The target was the thiamine biosynthesis protein ThiS, and the binder was a nanobody; residues are numbered sequentially along each chain.

Target sequence: MEILLNGEIYKIPENYALSDLIMRLNLQEKRIAVEINEDIIPRSQYIHRCLQSGDKVEIVHAIGGGSN

Starting nanobody sequence: EVQLVESGGGLVQPGGSLRLSCAASGFTISSYTMAWFRQAPGKEREFVAESLITGRTFYGASVVGRFTMSRDDSKNTVYLQMNSLRAEDTAVYYCAADRHTLYSPSIEYWGQGTLVTVSS

A model of the two together, with the target as the first chain:
Amino acid sequence: MEILLNGEIYKIPENYALSDLIMRLNLQEKRIAVEINEDIIPRSQYIHRCLQSGDKVEIVHAIGGGSN
Amino acid sequence: EVQLVESGGGLVQPGGSLRLSCAASGFTISSYTMAWFRQAPGKEREFVAESLITGRTFYGASVVGRFTMSRDDSKNTVYLQMNSLRAEDTAVYYCAADRHTLYSPSIEYWGQGTLVTVSS
């Protein structure tokens, strides 16, 4: 199935949870913020949020201008 | 040097079973997403299965319920158990490994492929 990941089409298997996507992208140990369809998803909910075809997923790294 | 070497392909009758192996060298599979893809002549390469480092496995819609992917970290090898084979499963099957830290779509490593033919 397909989602929009940071504005680009990204193919994922059926039944992926958000935690699976984060693991696949090797972001599990990164400081990130995630929105799905303009709703912020807390990290505690990643394993509970099942991705759906057409979901708009935005991932933002917490590496700010004041960090190295 | 990194290598992925598939084996176990061959000729099998419809309804039959076959087990593919992919031996990895030059890296440790325990920290990689491992996957199987297949390509039939004249068609685009198709996702078959993947195994995340968490142990979760996922399958393409055309094979779910018939194929099972597994890992053996002690042998640095992944397997694809294919049951209830059909003529449309005929393809070259490729092992793949990937450990991207960004949103790159590219697969990092590919095997050479092993041919599976399902024919009566």
């Amino acid at each position: 199935m397909e989602i929009l990941l940071n504005g680009e089409i990204y193919k994922i298997p059926e039944n992926y949870a958000l935690s699976d996507l984060i693991m696949r992208l090797n972001l599990q140990e990164k400081r990130i913020a995630v929105e799905i369809n303009e709703d912020i998803i807390p990290r505690s909910q990643y394993i509970h949020r099942c991705l759906q075809s057409g979901d708009k997923v935005e991932i933002v790294h917490a590496i700010g201008g004041g960090s190295n | 040097e990194v290598q992925l070497v598939e084996s176990g392909g061959g000729l099998v009758q419809p309804g039959g079973s076959l087990r593919l192996s992919c031996a990895a060298s030059g890296f440790t599979i325990s920290s990689y997403t491992m996957a199987w893809f297949r390509q039939a002549p004249g068609k685009e390469r198709e996702f078959v299965a993947e195994s995340l480092i968490t142990g979760r496995t996922f399958y393409g819609a055309s094979v779910v319920g018939r194929f099972t992917m597994s890992r053996d970290d002690s042998k640095n090898t992944v397997y694809l158990q294919m049951n209830s084979l059909r003529a449309e499963d005929t393809a070259v099957y490729y092992c793949a490994a990937d450990r991207h830290t960004l949103y790159s779509p590219s697969i990092e490593y590919w095997g050479q492929g092993t041919l599976v033919t399902v024919s009566s």

All structures and all changes in binding described here were computed by a model; none was measured in an experiment.

The first mutant, T33Q + E50W, was built on the starting nanobody, which served as the reference. Thr33, in CDR1, lay against target Arg24. Glu50, in CDR2, formed a salt bridge with Arg24, hydrogen-bonded to target Tyr16 and also touched target Pro13. The interaction made by this variant was predicted to lose strength against the reference, which was therefore retained. The model gave no reliable placement for either new side chain. Tryptophan carries no charge, so loss of the salt bridge to Arg24 is a likely contributor, although the pair does not separate the two replacements.

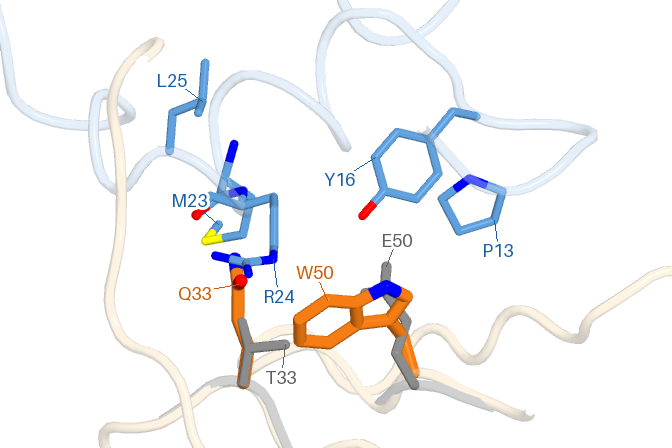
Close-up of T33Q + E50W laid onto the earlier pose, with the old side chains in gray, the new ones in orange and target residues including Pro13, Tyr16 and Arg24 in blue. Dashes in these pictures mark polar contacts in a single prediction; a bond that most other predictions lack is treated as absent in the text.

The mutant E50L + F58L again replaced Glu50, the partner of Arg24 and Tyr16, and added a replacement at Phe58. This second CDR2 residue spread its ring over target Pro13, Asn15, Tyr16 and Asp20. The binder with both leucines was a weaker predicted hit than the reference, which stayed in place. Neither leucine was positioned with confidence. Leucine is hydrophobic but has neither the charge of glutamate nor the aromatic ring of phenylalanine, and either loss could have contributed.

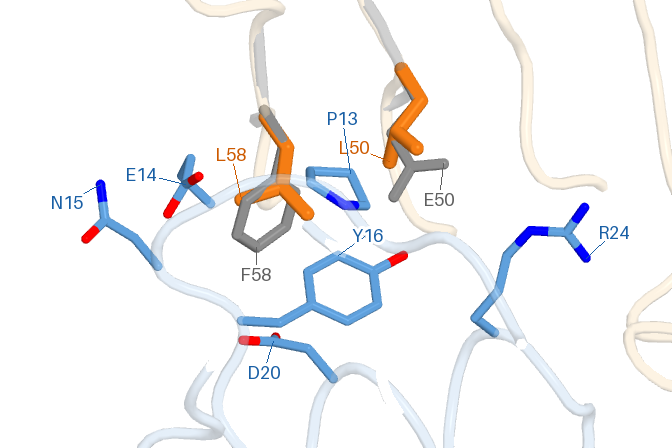
Close-up of E50L + F58L laid onto the earlier pose, with target residues including Pro13, Asn15, Tyr16, Asp20 and Arg24.

In E50W + T54Y, the Glu50 replacement was combined with one at Thr54, a CDR2 residue that rested on target Met23. In the model, the pair seemed to hurt binding, and the reference did not change. The poses of Trp50 and Tyr54 were both uncertain. The missing negative charge opposite Arg24 may again have mattered. Whether the much larger side chain at position 54 was also harmful cannot be told from this mutant.

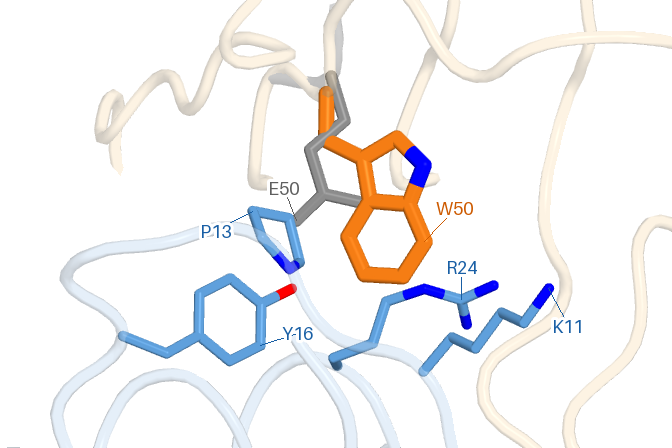
Close-up of the E50W replacement laid onto the earlier pose, with target residues Lys11, Pro13, Tyr16 and Arg24.

The mutant F58S + D98Y removed the Phe58 ring from its site on Pro13, Asn15, Tyr16 and Asp20. It also replaced Asp98, a CDR3 residue that made a salt bridge with target Arg24. The interaction made by this variant was predicted to be weaker than that of the reference, and neither replacement was kept. No dependable contacts were obtained for Ser58 or Tyr98. Serine is small and polar and could not restore the surface covered by phenylalanine, while tyrosine lacks the charge of aspartate; the separate contributions remain unknown.

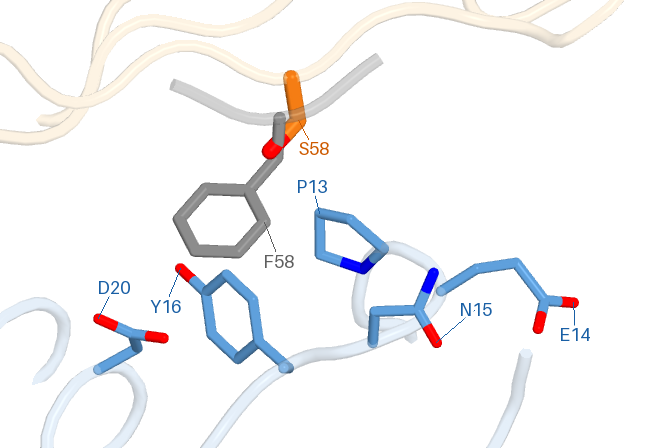
Close-up of the F58S replacement, with target residues Pro13, Glu14, Asn15, Tyr16 and Asp20.

F58I + Y103T paired a branched aliphatic residue at position 58 with a replacement in CDR3. Tyr103 lay against target Asn6, Leu27 and Ile59, at some distance along the chain from the Phe58 contacts. The binder carrying both replacements came out as a weaker predicted hit than the reference, which was left as it was. The new side chains had no trustworthy pose. Both replacements removed an aromatic ring, which is a plausible common cause, but the pair could not show which loss weighed more.

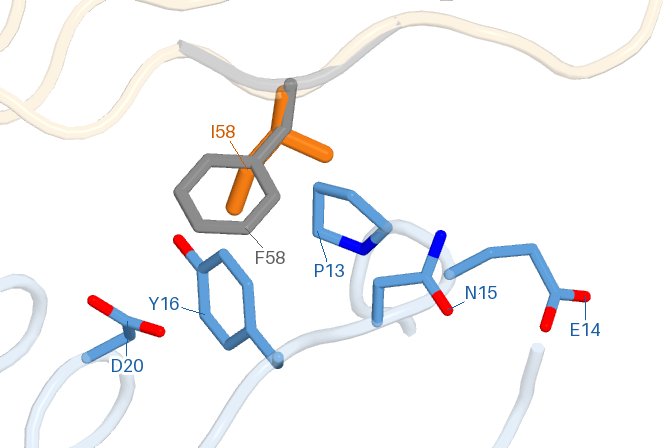
Close-up of the F58I replacement laid onto the earlier pose, with target residues Pro13, Glu14, Asn15, Tyr16 and Asp20.

T33G + D98I altered two binder residues that met the same target side chain. Thr33 touched Arg24, and Asp98 both touched it and formed a salt bridge with it. Together the replacements seemed, by prediction, to hurt binding, and the reference was retained. Neither Gly33 nor Ile98 was placed with confidence. Glycine has no side chain to offer and isoleucine has no charge, so weaker engagement of Arg24 is a reasonable inference for the pair, but not for either replacement alone.

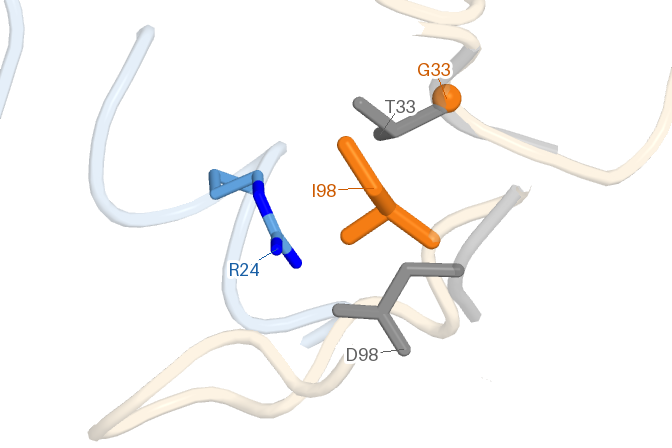
Close-up of T33G + D98I laid onto the earlier pose, with target residue Arg24.

F58I was then tested by itself, leaving Tyr103 intact. The position at stake was still the one where phenylalanine covered Pro13, Asn15, Tyr16 and Asp20. The interaction made by the F58I variant was predicted to lose strength against the reference, which remained unchanged. Ile58 had no well-defined pose. Because this was a single replacement, the predicted loss belongs to position 58: isoleucine kept the hydrophobic character but not the flat aromatic ring, and that was apparently not enough.

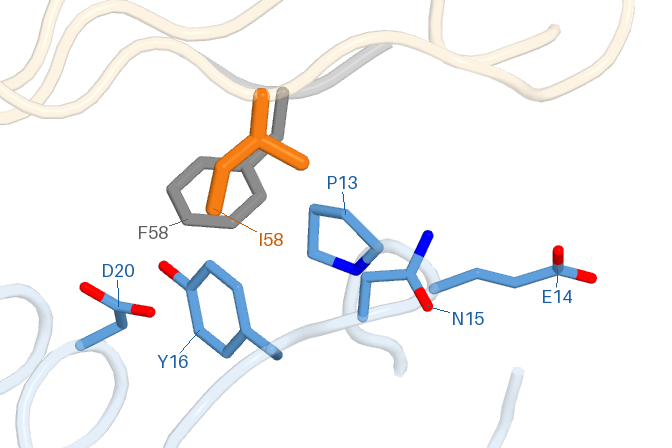
Close-up of F58I, with target residues Pro13, Glu14, Asn15, Tyr16 and Asp20.

The mutant F58M + L102V put a flexible, sulfur-containing side chain in place of Phe58 and shortened Leu102, a CDR3 residue with no steady contact to the target in the reference. The binder with these two replacements was a weaker predicted hit than the reference, so neither was carried forward. The model was unsure of both new residues. Loss of the aromatic ring at position 58 is the simpler explanation, given what Phe58 touched, but a contribution from Val102 could not be excluded.

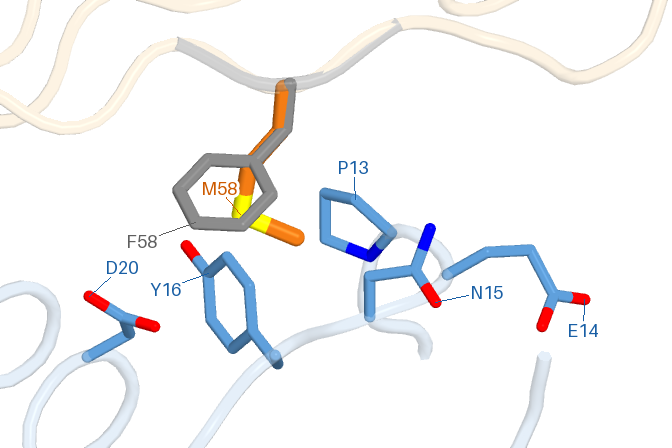
Close-up of the F58M replacement laid onto the earlier pose, with target residues Pro13, Glu14, Asn15, Tyr16 and Asp20.

F58N placed a polar amide where the phenylalanine ring had met Pro13, Asn15, Tyr16 and Asp20. This single replacement seemed to hurt binding in the prediction, and the reference stood. Asn58 did not settle into a reliable position. Asparagine is smaller than phenylalanine and not aromatic, so it probably covered the mixed surface of proline, tyrosine and polar residues less well.

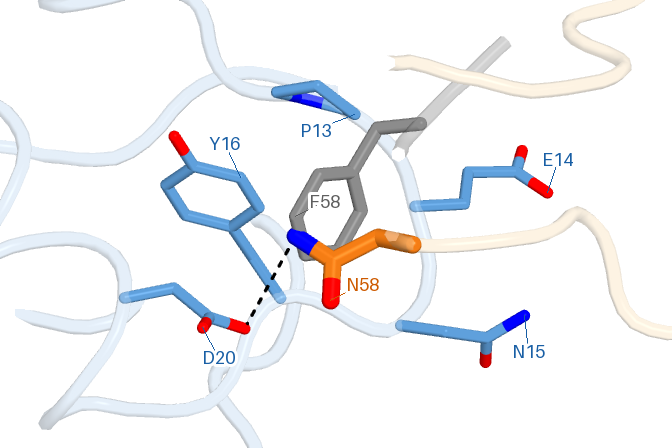
Close-up of F58N, with target residues Pro13, Glu14, Asn15, Tyr16 and Asp20.

F58M was next examined without the Leu102 replacement, so that only the contacts of Phe58 with Pro13, Asn15, Tyr16 and Asp20 were at risk. The interaction made by the F58M variant was predicted to be weaker than the reference, which was kept. The pose of Met58 was again unreliable. The single replacement shows that methionine at position 58 was unfavorable without any help from Val102. Its length and hydrophobicity evidently did not make up for the missing ring.

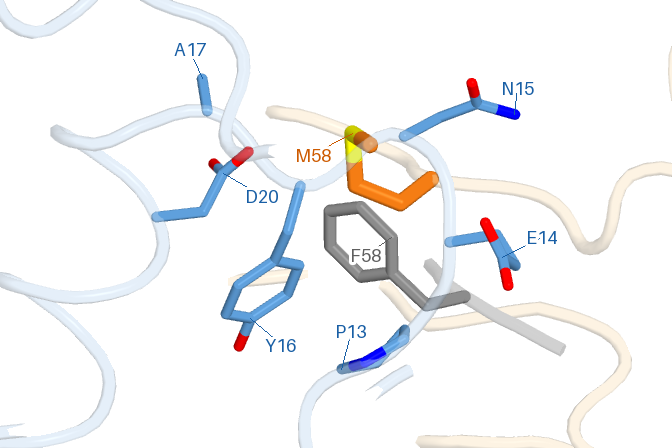
Close-up of F58M, with target residues including Pro13, Asn15, Tyr16 and Asp20.

The mutant T54S + R99Y made a small change in CDR2 and a larger one in CDR3. Thr54 rested on target Met23, and Arg99 made only marginal contact with target Asn26. The binder with both replacements was a stronger predicted hit than the reference and became the new reference. Ser54 kept the contact with Met23, while Tyr99 lay firmly against Asn26. Elsewhere, the backbone of His100 gained a hydrogen bond to Asn26, and Leu102 reached target Leu5 and Leu27. Some contacts of Thr33, Asp98 and Tyr103 were lost. The aromatic surface of Tyr99 probably helped, but the two replacements were not separated.

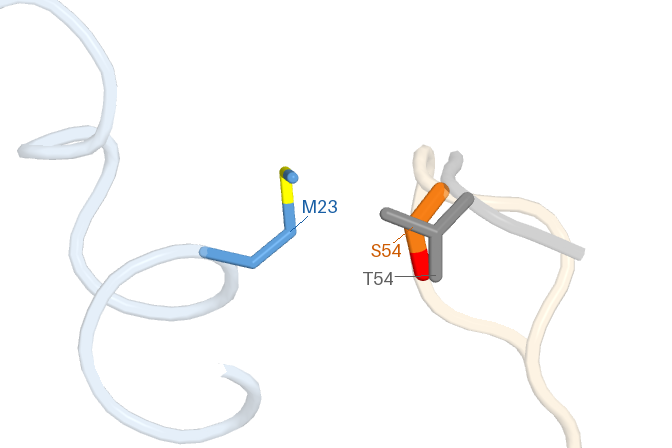
Close-up of the T54S replacement, with target residue Met23.

H100Y exchanged one CDR3 ring for a larger one. In the new reference, the His100 side chain hydrogen-bonded to target Tyr10 and touched Tyr10 and Leu25, and its backbone hydrogen-bonded to Asn26. In the model, the replacement seemed to hurt binding, and histidine was retained. Tyr100 kept only the contact with Leu25. Thr33 regained Arg24, but Leu102 lost Leu5. The loss of both hydrogen bonds is a likely reason for the weaker prediction.

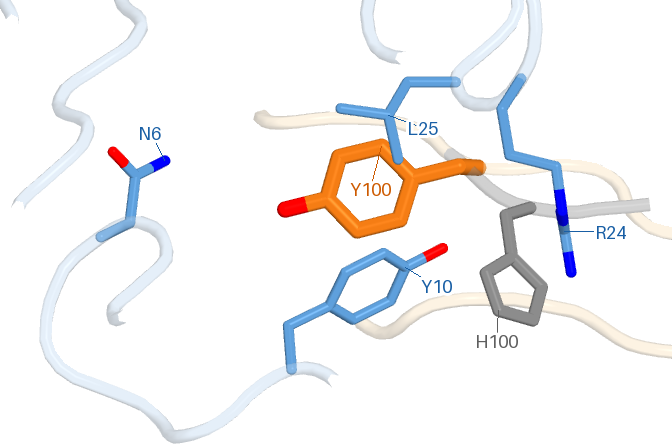
Close-up of H100Y, with target residues Asn6, Tyr10, Arg24 and Leu25.

D98I was tested as a single replacement in the same reference, where Asp98 still formed its salt bridge with Arg24. The interaction made by the D98I variant was predicted to gain strength over the reference, and Ile98 was carried forward. Ile98 itself had no steady contact with the target. His100, however, now touched Arg24 and hydrogen-bonded to it, while giving up its packing on Tyr10. This new engagement of Arg24 may have offset the lost salt bridge. The earlier pair T33G + D98I had been unfavorable, but it included a second replacement and a different CDR3.

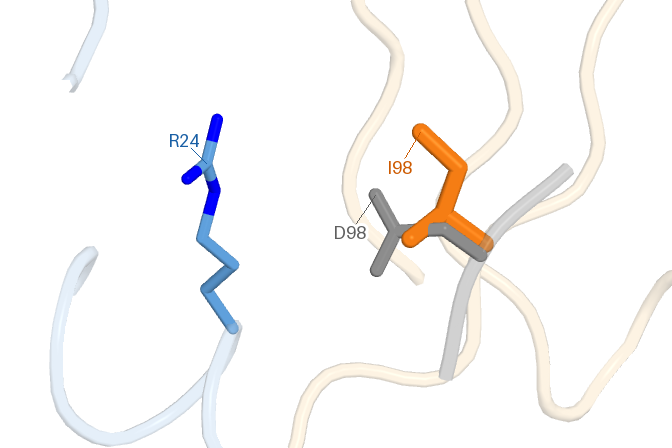
Close-up of D98I, with target residue Arg24.

F58M + Y103Q returned to two aromatic positions in the improved reference. Phe58 still covered Pro13, Asn15, Tyr16 and Asp20, whereas Tyr103 now lay against target His61. The binder with both replacements was a far weaker predicted hit than the reference, which was retained. Neither Met58 nor Gln103 had a confident pose. Two aromatic rings were lost at once, which is consistent with the large drop, although its division between the two positions is unknown.

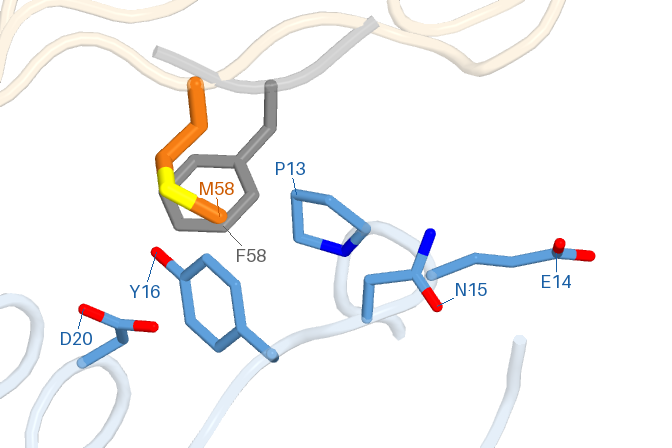
Close-up of the F58M replacement, with target residues Pro13, Glu14, Asn15, Tyr16 and Asp20.

The mutant T33D + Y103A combined a new negative charge in CDR1 with removal of the Tyr103 side chain beyond its first carbon. Thr33 was only in marginal contact with Arg24, and Tyr103 rested on His61. The pair seemed, by prediction, to hurt binding severely, and the reference was unchanged. Asp33 and Ala103 were both poorly defined in the model. Alanine is too small to replace the tyrosine surface, which probably contributed; the effect of Asp33 was not isolated.

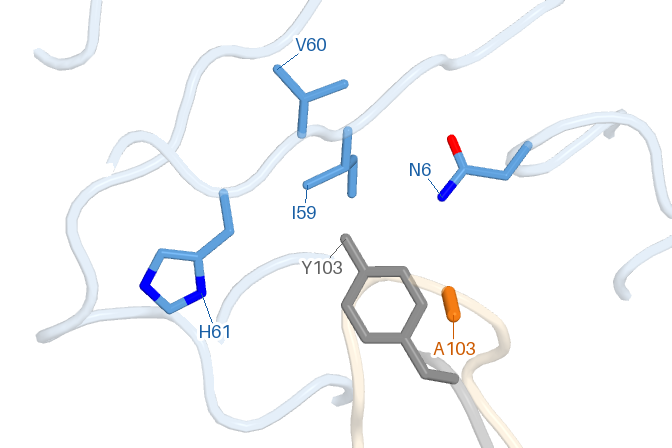
Close-up of the Y103A replacement, with target residues Asn6, Ile59, Val60 and His61.

T28S + H100Y brought tyrosine back to position 100, now beside Ile98, together with a replacement at Thr28, a CDR1 residue without steady target contact. His100 hydrogen-bonded through its side chain to Tyr10 and Arg24, touched Arg24 and Leu25, and bonded through its backbone to Asn26. The interaction made by this variant was predicted to be stronger than that of the reference, and both replacements were adopted. Tyr100 lost the side-chain hydrogen bonds but kept Arg24, Leu25 and the backbone bond to Asn26. Retaining those contacts, unlike the earlier H100Y mutant, may explain the different result. Ser28 still touched nothing steadily, and its share is unknown.

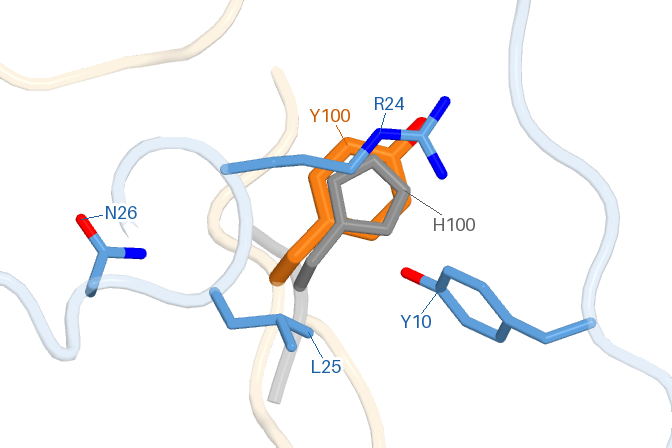
Close-up of the H100Y replacement, with target residues Tyr10, Arg24, Leu25 and Asn26.

T57A + T101V removed a hydroxyl group at each of two positions. Thr57, in CDR2, had no steady target contact, and Thr101, in CDR3, only grazed Leu25. The binder with both replacements was a far weaker predicted hit than the reference, which was retained. Ala57 and Val101 made no steady contacts. The contacts do not explain so large a loss, and the pair leaves its source open.

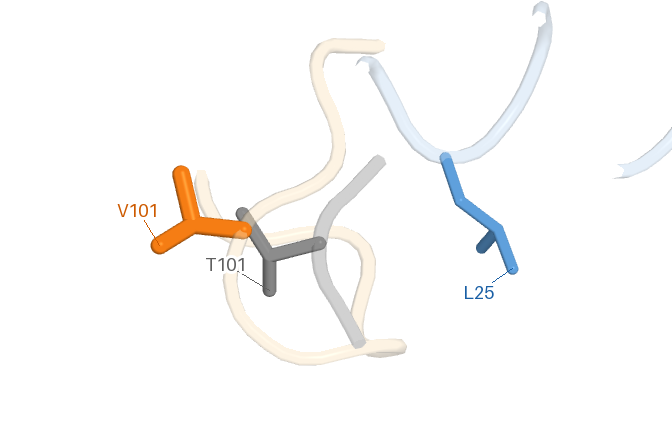
Close-up of the T101V replacement, with target residue Leu25.

The best design overall was therefore the T28S + H100Y mutant, which also carried T54S, R99Y and D98I. It was predicted to bind far more strongly than the starting nanobody, with moderate confidence in the modelled interface.

Final nanobody sequence: EVQLVESGGGLVQPGGSLRLSCAASGFSISSYTMAWFRQAPGKEREFVAESLISGRTFYGASVVGRFTMSRDDSKNTVYLQMNSLRAEDTAVYYCAAIYYTLYSPSIEYWGQGTLVTVSS

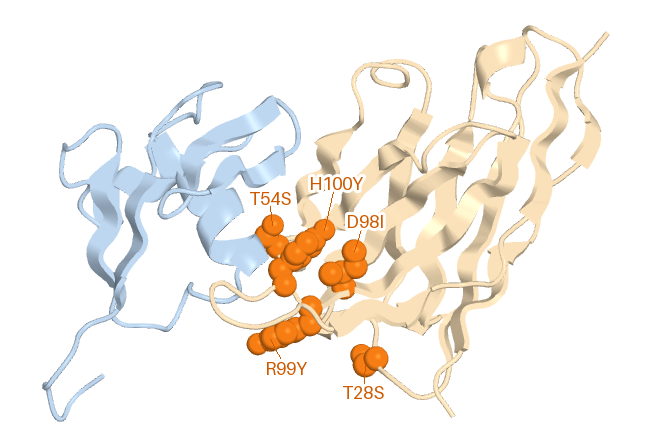
The whole final complex, with the target in pale blue, the binder in pale orange and the side chains that differ from the start as orange spheres.

The predictions favor a binder that presents an aromatic ring to the Pro13, Asn15, Tyr16 and Asp20 surface of ThiS. Phenylalanine at position 58 was the clearest requirement: isoleucine, methionine and asparagine each weakened the predicted interaction alone, and leucine and serine did so in pairs. At position 50, a negative charge facing Arg24 and Tyr16 appears valuable; tryptophan and leucine were unfavorable there, though always alongside another replacement. Arg56, never varied, formed a salt bridge with target Asp20 in the final model.

In CDR3, tyrosine at position 103 seems worth keeping near Ile59 and His61, since threonine, glutamine and alanine all appeared in weaker pairs. Tyr99 against Asn26 accompanied a predicted gain, as did Tyr100 against Arg24 and Leu25, but the latter depended on context. Asp98 proved replaceable by isoleucine once the rest of CDR3 had changed, so not every charge facing Arg24 was needed. Small residues sufficed at position 54 beside Met23. The main things to avoid are non-aromatic side chains at position 58 and, with less certainty, loss of the charge at position 50 or the ring at position 103. The joint replacement of Thr57 and Thr101 is also best avoided, even though neither residue made a firm contact.